The starting design was a 122-residue nanobody (VHH), modelled against the helices and adjoining loops of a helix-turn-helix domain protein from Cyanophyceae.

Target sequence: MTSKHQISRSNENIFADLGFSAEEAEVLRIRADLMLSLRHLIEVHHWSIGQAAQQFKTSESQIGDLINGEIEQFSIERLVSMLTNAGMKVRVEVLPTDT

Starting nanobody: QVQLQESGGGLVQPGGSLRLSCAASGYIEDFIFLNWVRQAPGEGREWVSGITASGGRTYYADSVKGRFTIARDNVKNTLYLLMDSLKSDDTAVYYCARLSLDPRRRRLHAYWGQGTQVTVSS

Predicted complex (target, then binder):
């Protein structure tokens, strides 16, 4: 099996497209990606709101915020904690800008 | 497919007011963030204001805070931007943009309107 890795150029930051500053857009993108990962876990496991709250070790209110996409209600640290509680690991890559 | 149509732009004097509207039609499956974005001639896009899917939380760029108000009418499926105390540097094309989940529920996607021109002449 051959694995091909290329340097990724992050041209698909939807928050940059919306006109957020580069700094804000990058933070929002990371939050959104982590939130989508949490939502994916709920979907593939068919968890109820209560089950998701137990798995992520958070409140049902926060699960509601997650489902509704309330991005400003979550810090990156909180999202990583929720993923870790559910048995996931988070890998961070730092890439140069393509200017 | 959601379709967005802005209206309410025009020519106004400094200190004036305008109300922009963005009507949505078509099927809207999962939206999470509704936005106003502006673009002045020769400049990049500038995010102006947003409102979350719940309709309970609003956000504003520092440049418009205290002067602009974002609102949503769920019955009419319409997004508004109430602009007061307009300044010449508010001159731009204003777009509404809805941030939604991809139909496959794997990535975020933005739906854009055509834009409406706001001109604040001194």
């Amino acid at each position: 099996m051959t694995s091909k890795h290329q340097i990724s150029r992050s041209n698909e930051n939807i928050f940059a497209d919306l006109g957020f500053s580069a700094e804000e857009a990058e933070v929002l993108r990371i939050r959104a990606d982590l939130m989508l990962s949490l939502r994916h876990l709920i979907e593939v496991h068919h968890w109820s709101i209560g089950q998701a709250a137990q798995q992520f070790k958070t409140s049902e209110s926060q699960i509601g915020d997650l489902i509704n996409g309330e991005i400003e209600q979550f810090s990156i640290e909180r999202l990583v904690s929720m993923l870790t509680n559910a048995g996931m690991k988070v890998r961070v890559e730092v890439l140069p800008t393509d200017t | 497919q959601v379709q967005l149509q802005e209206s309410g732009g025009g020519l106004v004097q400094p200190g004036g007011s305008l109300r922009l509207s963005c009507a949505a039609s078509g099927y809207i499956e999962d939206f999470i963030f509704l936005n106003w974005v502006r673009q002045a001639p020769g400049e990049g896009r500038e995010w102006v204001s947003g409102i979350t899917a719940s309709g309970g939380r609003t956000y504003y760029a520092d440049s418009v805070k205290g002067r602009f108000t974002i609102a949503r009418d769920n019955v009419k499926n319409t997004l508004y931007l109430l602009m007061d105390s307009l300044k010449s540097d508010d001159t731009a094309v204003y777009y509404c943009a809805r941030l939604s989940l991809d139909p496959r529920r794997r990535r975020l996607h933005a739906y854009w309107g055509q834009g409406t021109q706001v001109t604040v002449s001194s």

With residues numbered sequentially rather than by an antibody scheme, the binder's CDR3 residues Leu99, Leu108 and Ala110 and framework residues Val37, Trp47 and Trp112 covered a hydrophobic patch formed by target Ile14, Phe15 and Leu18. Binder Leu101 lay against target Leu36 and Arg39, while CDR2 faced the target's acidic Asp65 and Glu70. All structures and outcomes here came from computational prediction, not from an assay.

## Variant 1: L99Y and R107Y

Tyrosines replaced binder Leu99, which rested on target Ile14 and Phe15, and binder Arg107, which grazed target Leu36. Interaction with the target was predicted to be strongly disfavoured relative to the start. No reliable pose emerged. An aromatic ring may have crowded the hydrophobic patch, but this variant could not separate the two mutations.

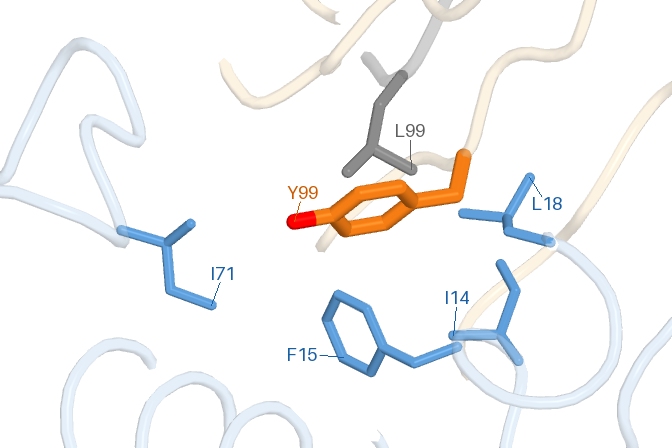
L99Y is shown near target Ile14, Phe15 and Leu18, with the old side chain gray, the new one orange and target residues blue. In every panel, a dashed line is a polar contact in that particular model; the text follows the consensus of the predictions, so the two can differ.

## Variant 2: S54D

Binder Ser54, hydrogen-bonded to target Glu70, became aspartate. Swapped into the current lead, still the starting design, S54D did not appreciably alter predicted binding. The pose shifted and the aspartate hydrogen-bonded to target Asn68, perhaps offsetting repulsion from nearby Glu70.

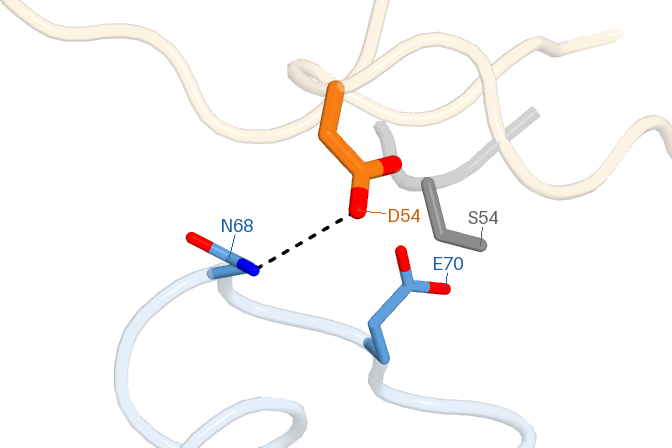
S54D is shown with target Asn68 and Glu70.

## Variant 3: A110M

Methionine replaced binder Ala110, which touched target Ile14. Compared with the current lead, this binder showed a loss of predicted affinity. Methionine also reached target Leu18, but binder Trp47 lost its backbone hydrogen bond to target Gly19, suggesting that the added bulk disturbed the fit.

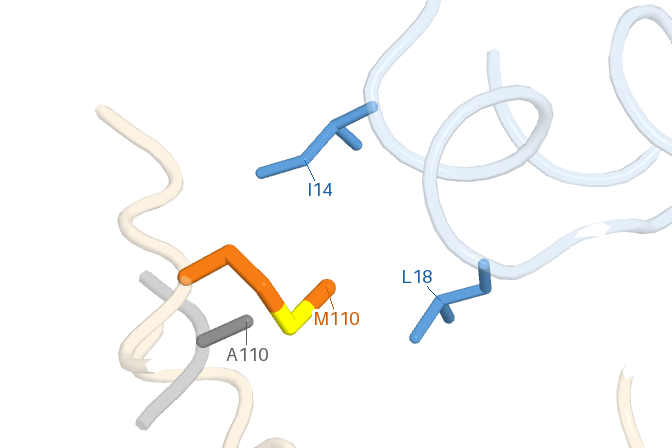
A110M appears beside target Ile14 and Leu18.

## Variant 4: I32T and L108V

Binder Ile32, against target Gly69, became threonine, and binder Leu108, against target Ile14 and Phe15, became valine. With both present, the modelled hold on the target stayed about the same. Threonine kept its contact and valine lost Phe15, while binder Pro103 gained possibly compensating contacts with target Arg39 and His40.

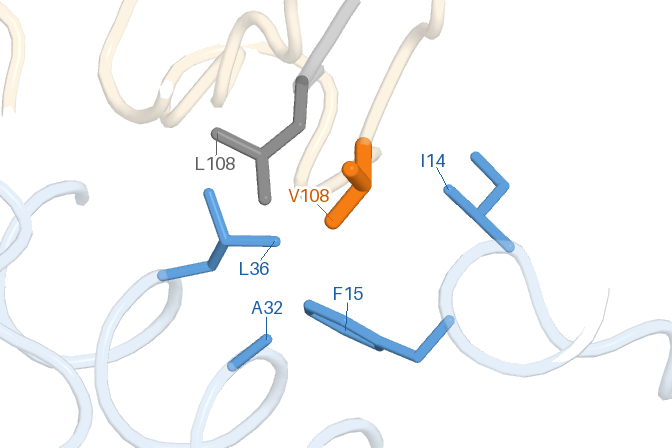
L108V is drawn with target Ile14, Phe15, Ala32 and Leu36.

## Variant 5: L99K

Lysine took the place of binder Leu99 on target Ile14 and Phe15. With L99K, the binder was predicted to hold the target far less firmly. It could not be placed with confidence, plausibly because burying a charge among nonpolar side chains is costly.

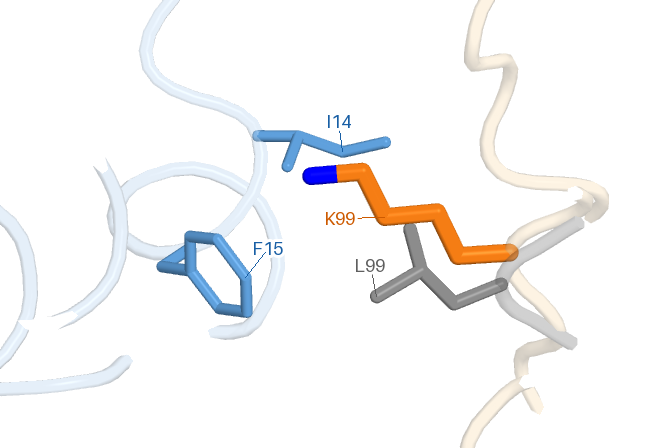
L99K is laid onto the earlier pose beside target Ile14 and Phe15.

## Variant 6: T52R and R107D

Binder Thr52, which touched and hydrogen-bonded to target Glu70, became arginine, and binder Arg107, at the fringe of target Leu36, became aspartate. Once both were introduced, the nanobody became a weaker binder in the prediction. Arg52 formed a salt bridge with Glu70 and a hydrogen bond to the backbone of target Gly69, while Asp107 remained peripheral. These contacts did not explain the loss.

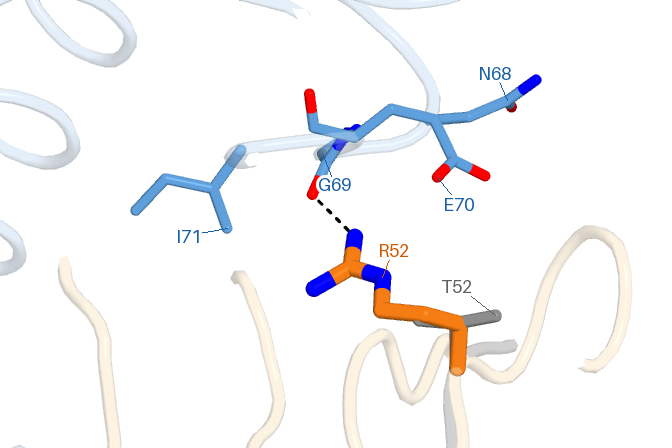
T52R is shown near target Gly69 and Glu70, with the old binder laid onto the new pose.

## Variant 7: L101F

Phenylalanine replaced binder Leu101, which leaned on target Leu36 and Arg39. The computed interaction was essentially unaffected. The ring kept only Leu36, but gains elsewhere, including hydrogen bonds from binder Tyr59 to target Glu70 and binder Arg106 to target His40, may have compensated.

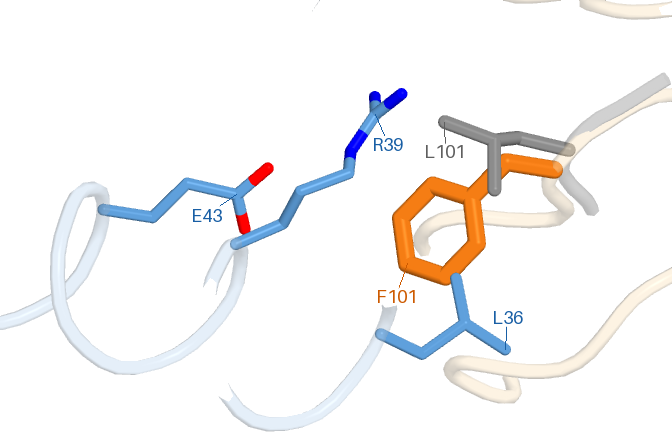
L101F appears with target Leu36, Arg39 and Glu43.

## Variant 8: L99I

Binder Leu99, on target Ile14 and Phe15, became its isomer isoleucine. Swapped into the current lead, L99I left predicted binding about the same. Isoleucine kept Ile14 and traded Phe15 for target Leu18, so the site apparently accepted another aliphatic residue of equal size.

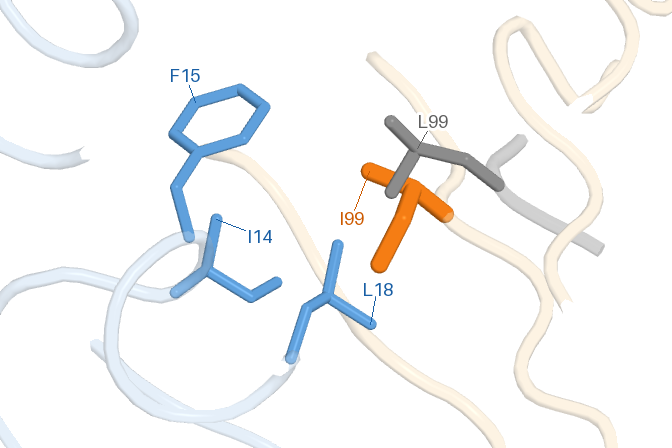
L99I is shown with target Ile14, Phe15 and Leu18.

## Variant 9: L101M

Binder Leu101, against target Leu36 and Arg39, became methionine. Compared with the current lead, this binder showed a gain in predicted affinity, and it became the new lead. Methionine kept both contacts and added target Ala32 and Met35, probably because its flexible, unbranched chain followed the helix more closely than leucine or phenylalanine. Binder Asp30 also formed a salt bridge with target Arg39, and binder Pro103 engaged target Arg39 and His40.

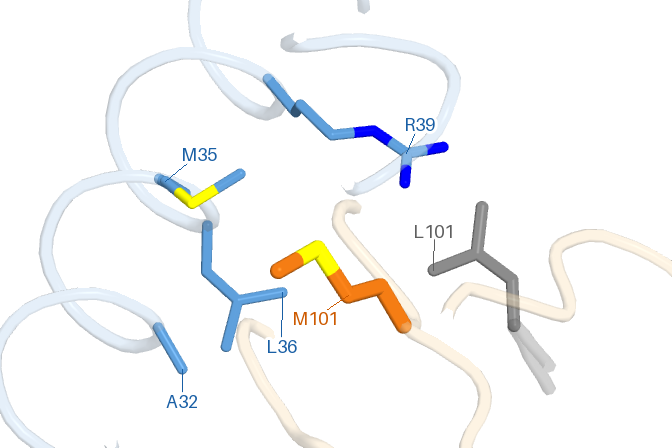
L101M is drawn with target Ala32, Met35, Leu36 and Arg39.

## Variant 10: F33H and R57S

Binder Phe33, which brushed target Phe20, became histidine, and binder Arg57, now resting only on target Gln73, became serine. With both present, the predicted hold remained much like that of the L101M lead. Histidine lightly touched target Gly69, and serine hydrogen-bonded to target Glu70, apparently an even exchange of modest contacts.

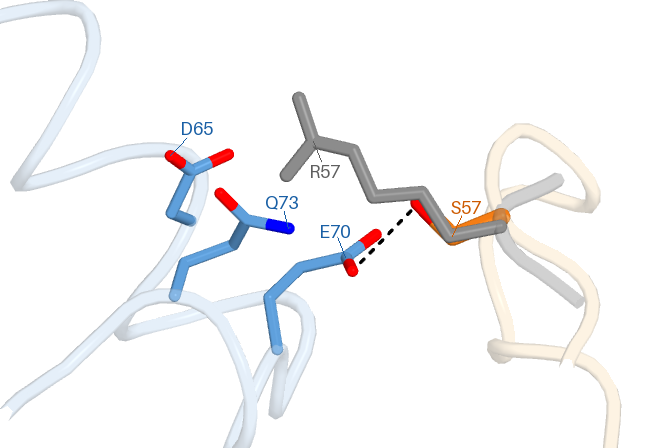
R57S appears with target Asp65, Glu70 and Gln73.

## Variant 11: A97F

Phenylalanine replaced binder Ala97, which only just reached target Leu18. With A97F, the binder was expected to hold the target far less firmly. No dependable pose resulted. The base of CDR3 probably lacked room for a ring.

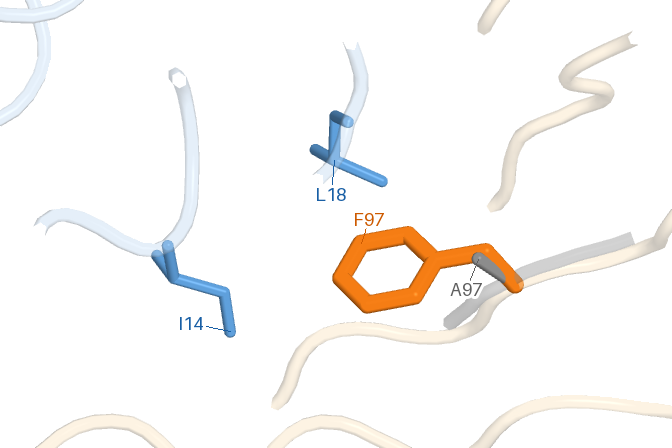
A97F is shown near target Ile14 and Leu18.

## Variant 12: P103V and L108M

Binder Pro103, which touched target Arg39 and made a backbone hydrogen bond to target His40, became valine. Binder Leu108, now among target Ile14, Phe15, Ala32 and Leu36, became methionine. Once both were introduced, the nanobody became a tighter binder in the prediction, and the pair was carried forward. Valine lay against Arg39 and His40 without the hydrogen bond, while methionine kept all its neighbours but Phe15. Closer packing on the helix may have helped, though neither mutation was isolated here.

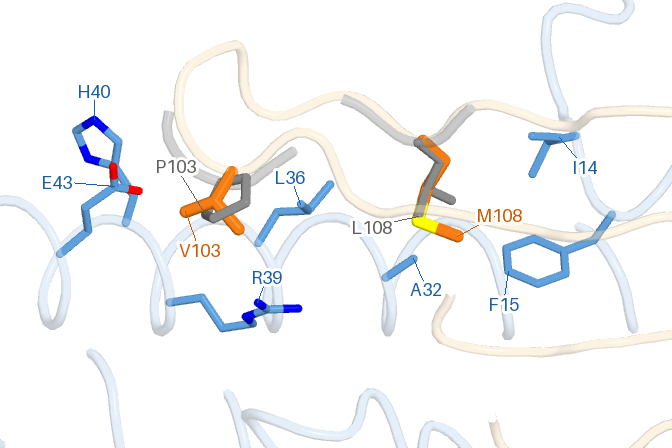
P103V and L108M are drawn with target Ile14, Ala32, Leu36, Arg39 and His40.

## Variant 13: G55R

Arginine replaced binder Gly55, which had no consistent contact with the target. Under this variant, interaction was predicted to be favoured, and G55R joined the current lead. Arginine formed a salt bridge with target Asp65 and met target Glu70 through packing and a backbone hydrogen bond, while binder Ser54 gained a hydrogen bond to target Asn68. A long, positive side chain likely suited this acidic surface.

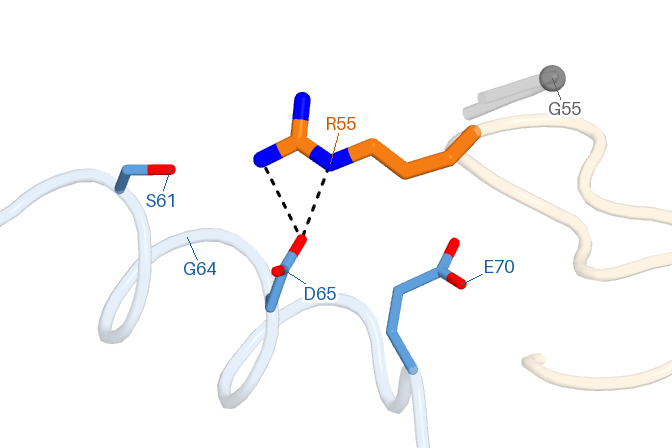
G55R appears with target Ser61, Gly64, Asp65 and Glu70.

## Variant 14: M108L

Binder Met108, touching target Ile14, Ala32 and Leu36, returned to leucine. In the current lead, this swap scarcely altered predicted binding. Leucine contacted target Ile14 and Phe15, and binder Met101 lost target Met35. Since either residue served, P103V may have supplied most of the gain in variant 12.

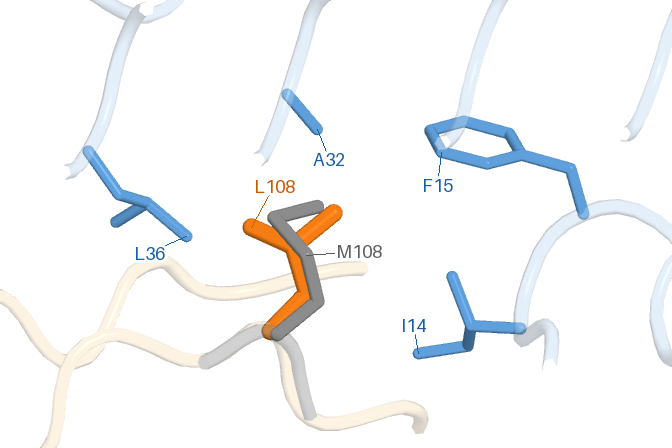
M108L is shown with target Ile14, Phe15, Ala32 and Leu36.

## Variant 15: S100R

Binder Ser100, without a regular partner on the target, became arginine. Compared with the current lead, the variant showed no real change in computed affinity. Arginine found no partner either, suggesting a position outside the interface, although binder Arg57 lost its salt bridge to target Asp65.

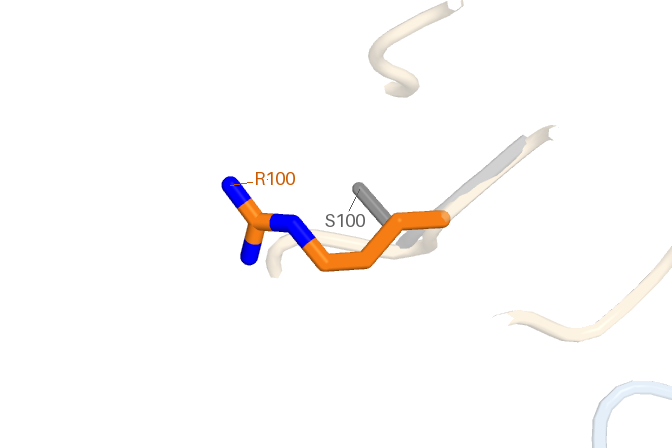
S100R is shown with no target residue close enough to draw.

## Variant 16: R57K and R106L

Binder Arg57, now salt-bridged to target Asp65 and Glu70 and resting on Gln73, became lysine. Binder Arg106, hydrogen-bonded to target Ser37 and touching His40, became leucine. With both present, the modelled hold stayed about level. Lysine merely grazed Gln73, while leucine lay against target Leu36 and His40. The lost polar contacts were perhaps dispensable, or balanced by the new packing.

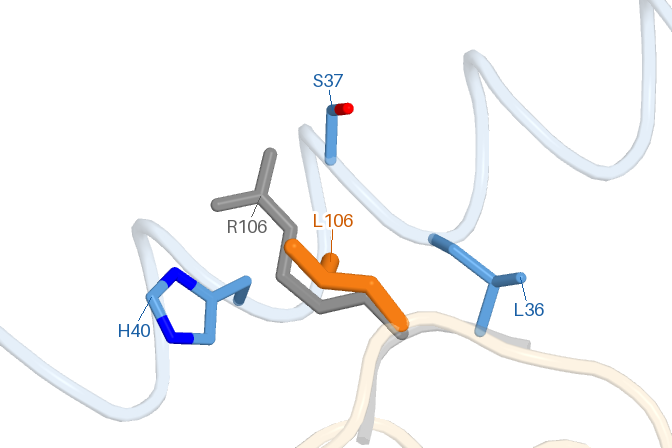
R106L is drawn with target Leu36, Ser37 and His40.

## Variant 17: L99Y

Binder Leu99, now against target Ile14, Phe15 and Leu18, became tyrosine with no accompanying mutation. With L99Y, the binder was predicted to hold the target far less firmly. Tyrosine kept the same neighbours and binder Asn35 gained contact with target Leu18, so contacts alone did not explain the drop. Crowding or a buried hydroxyl was a plausible cause, here and in variant 1.

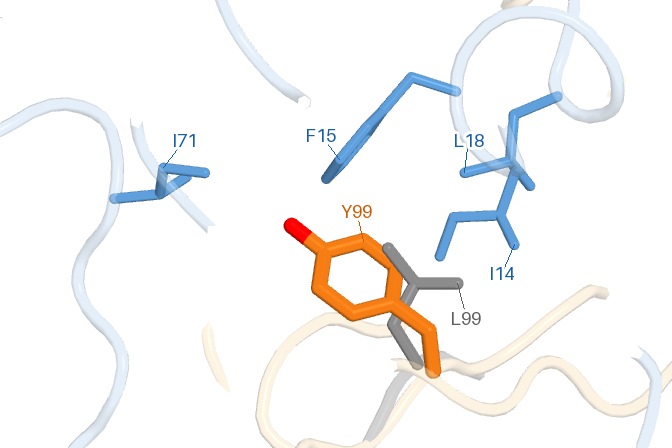
L99Y appears with target Ile14, Phe15, Leu18 and Ile71.

## Variant 18: F33L

Leucine replaced binder Phe33, which skimmed target Phe20. Once F33L was introduced, the nanobody was predicted to be neither a tighter nor a weaker binder. Leucine made no lasting target contact, consistent with a marginal role for this position.

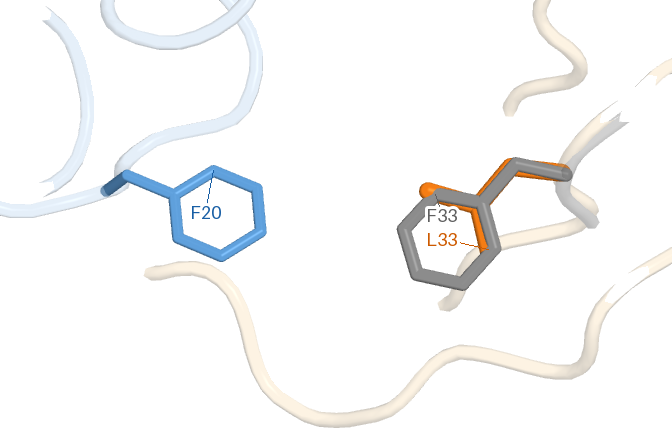
F33L is shown near target Phe20.

## What the predictions favoured

The best design carried L101M, P103V, L108M and G55R, and its predicted binding ranked far above that of the start, with a confidently modelled interface.

Final sequence: QVQLQESGGGLVQPGGSLRLSCAASGYIEDFIFLNWVRQAPGEGREWVSGITASRGRTYYADSVKGRFTIARDNVKNTLYLLMDSLKSDDTAVYYCARLSMDVRRRRMHAYWGQGTQVTVSS

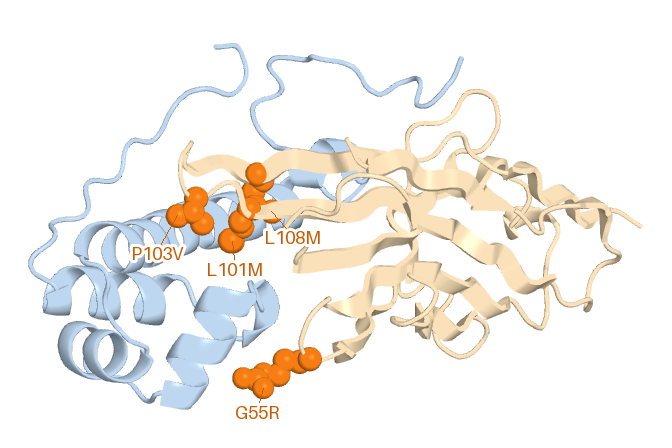
The whole final complex is shown with the target pale blue, the binder pale orange and side chains that differ from the start as orange spheres.

The predictions favoured a close hydrophobic fit over target Ile14, Phe15 and Leu18, with leucine or isoleucine at binder position 99, leucine or methionine at 108, and small alanines at 97 and 110. Binder Val37, Arg45, Trp47 and Trp112 bordered this patch but were never varied. Along the target helix from Ala32 to His40, the preference was for flexible methionine at binder position 101 and probably valine at 103. Opposite target Asp65 and Glu70, it was for arginine at binder position 55.

Binder positions 32, 33, 54, 57, 100 and 106 tolerated the substitutions tried. The changes to avoid were lysine or tyrosine at 99, added bulk at 97 or 110, and the pairing of T52R with R107D, which lowered predicted affinity despite a new salt bridge.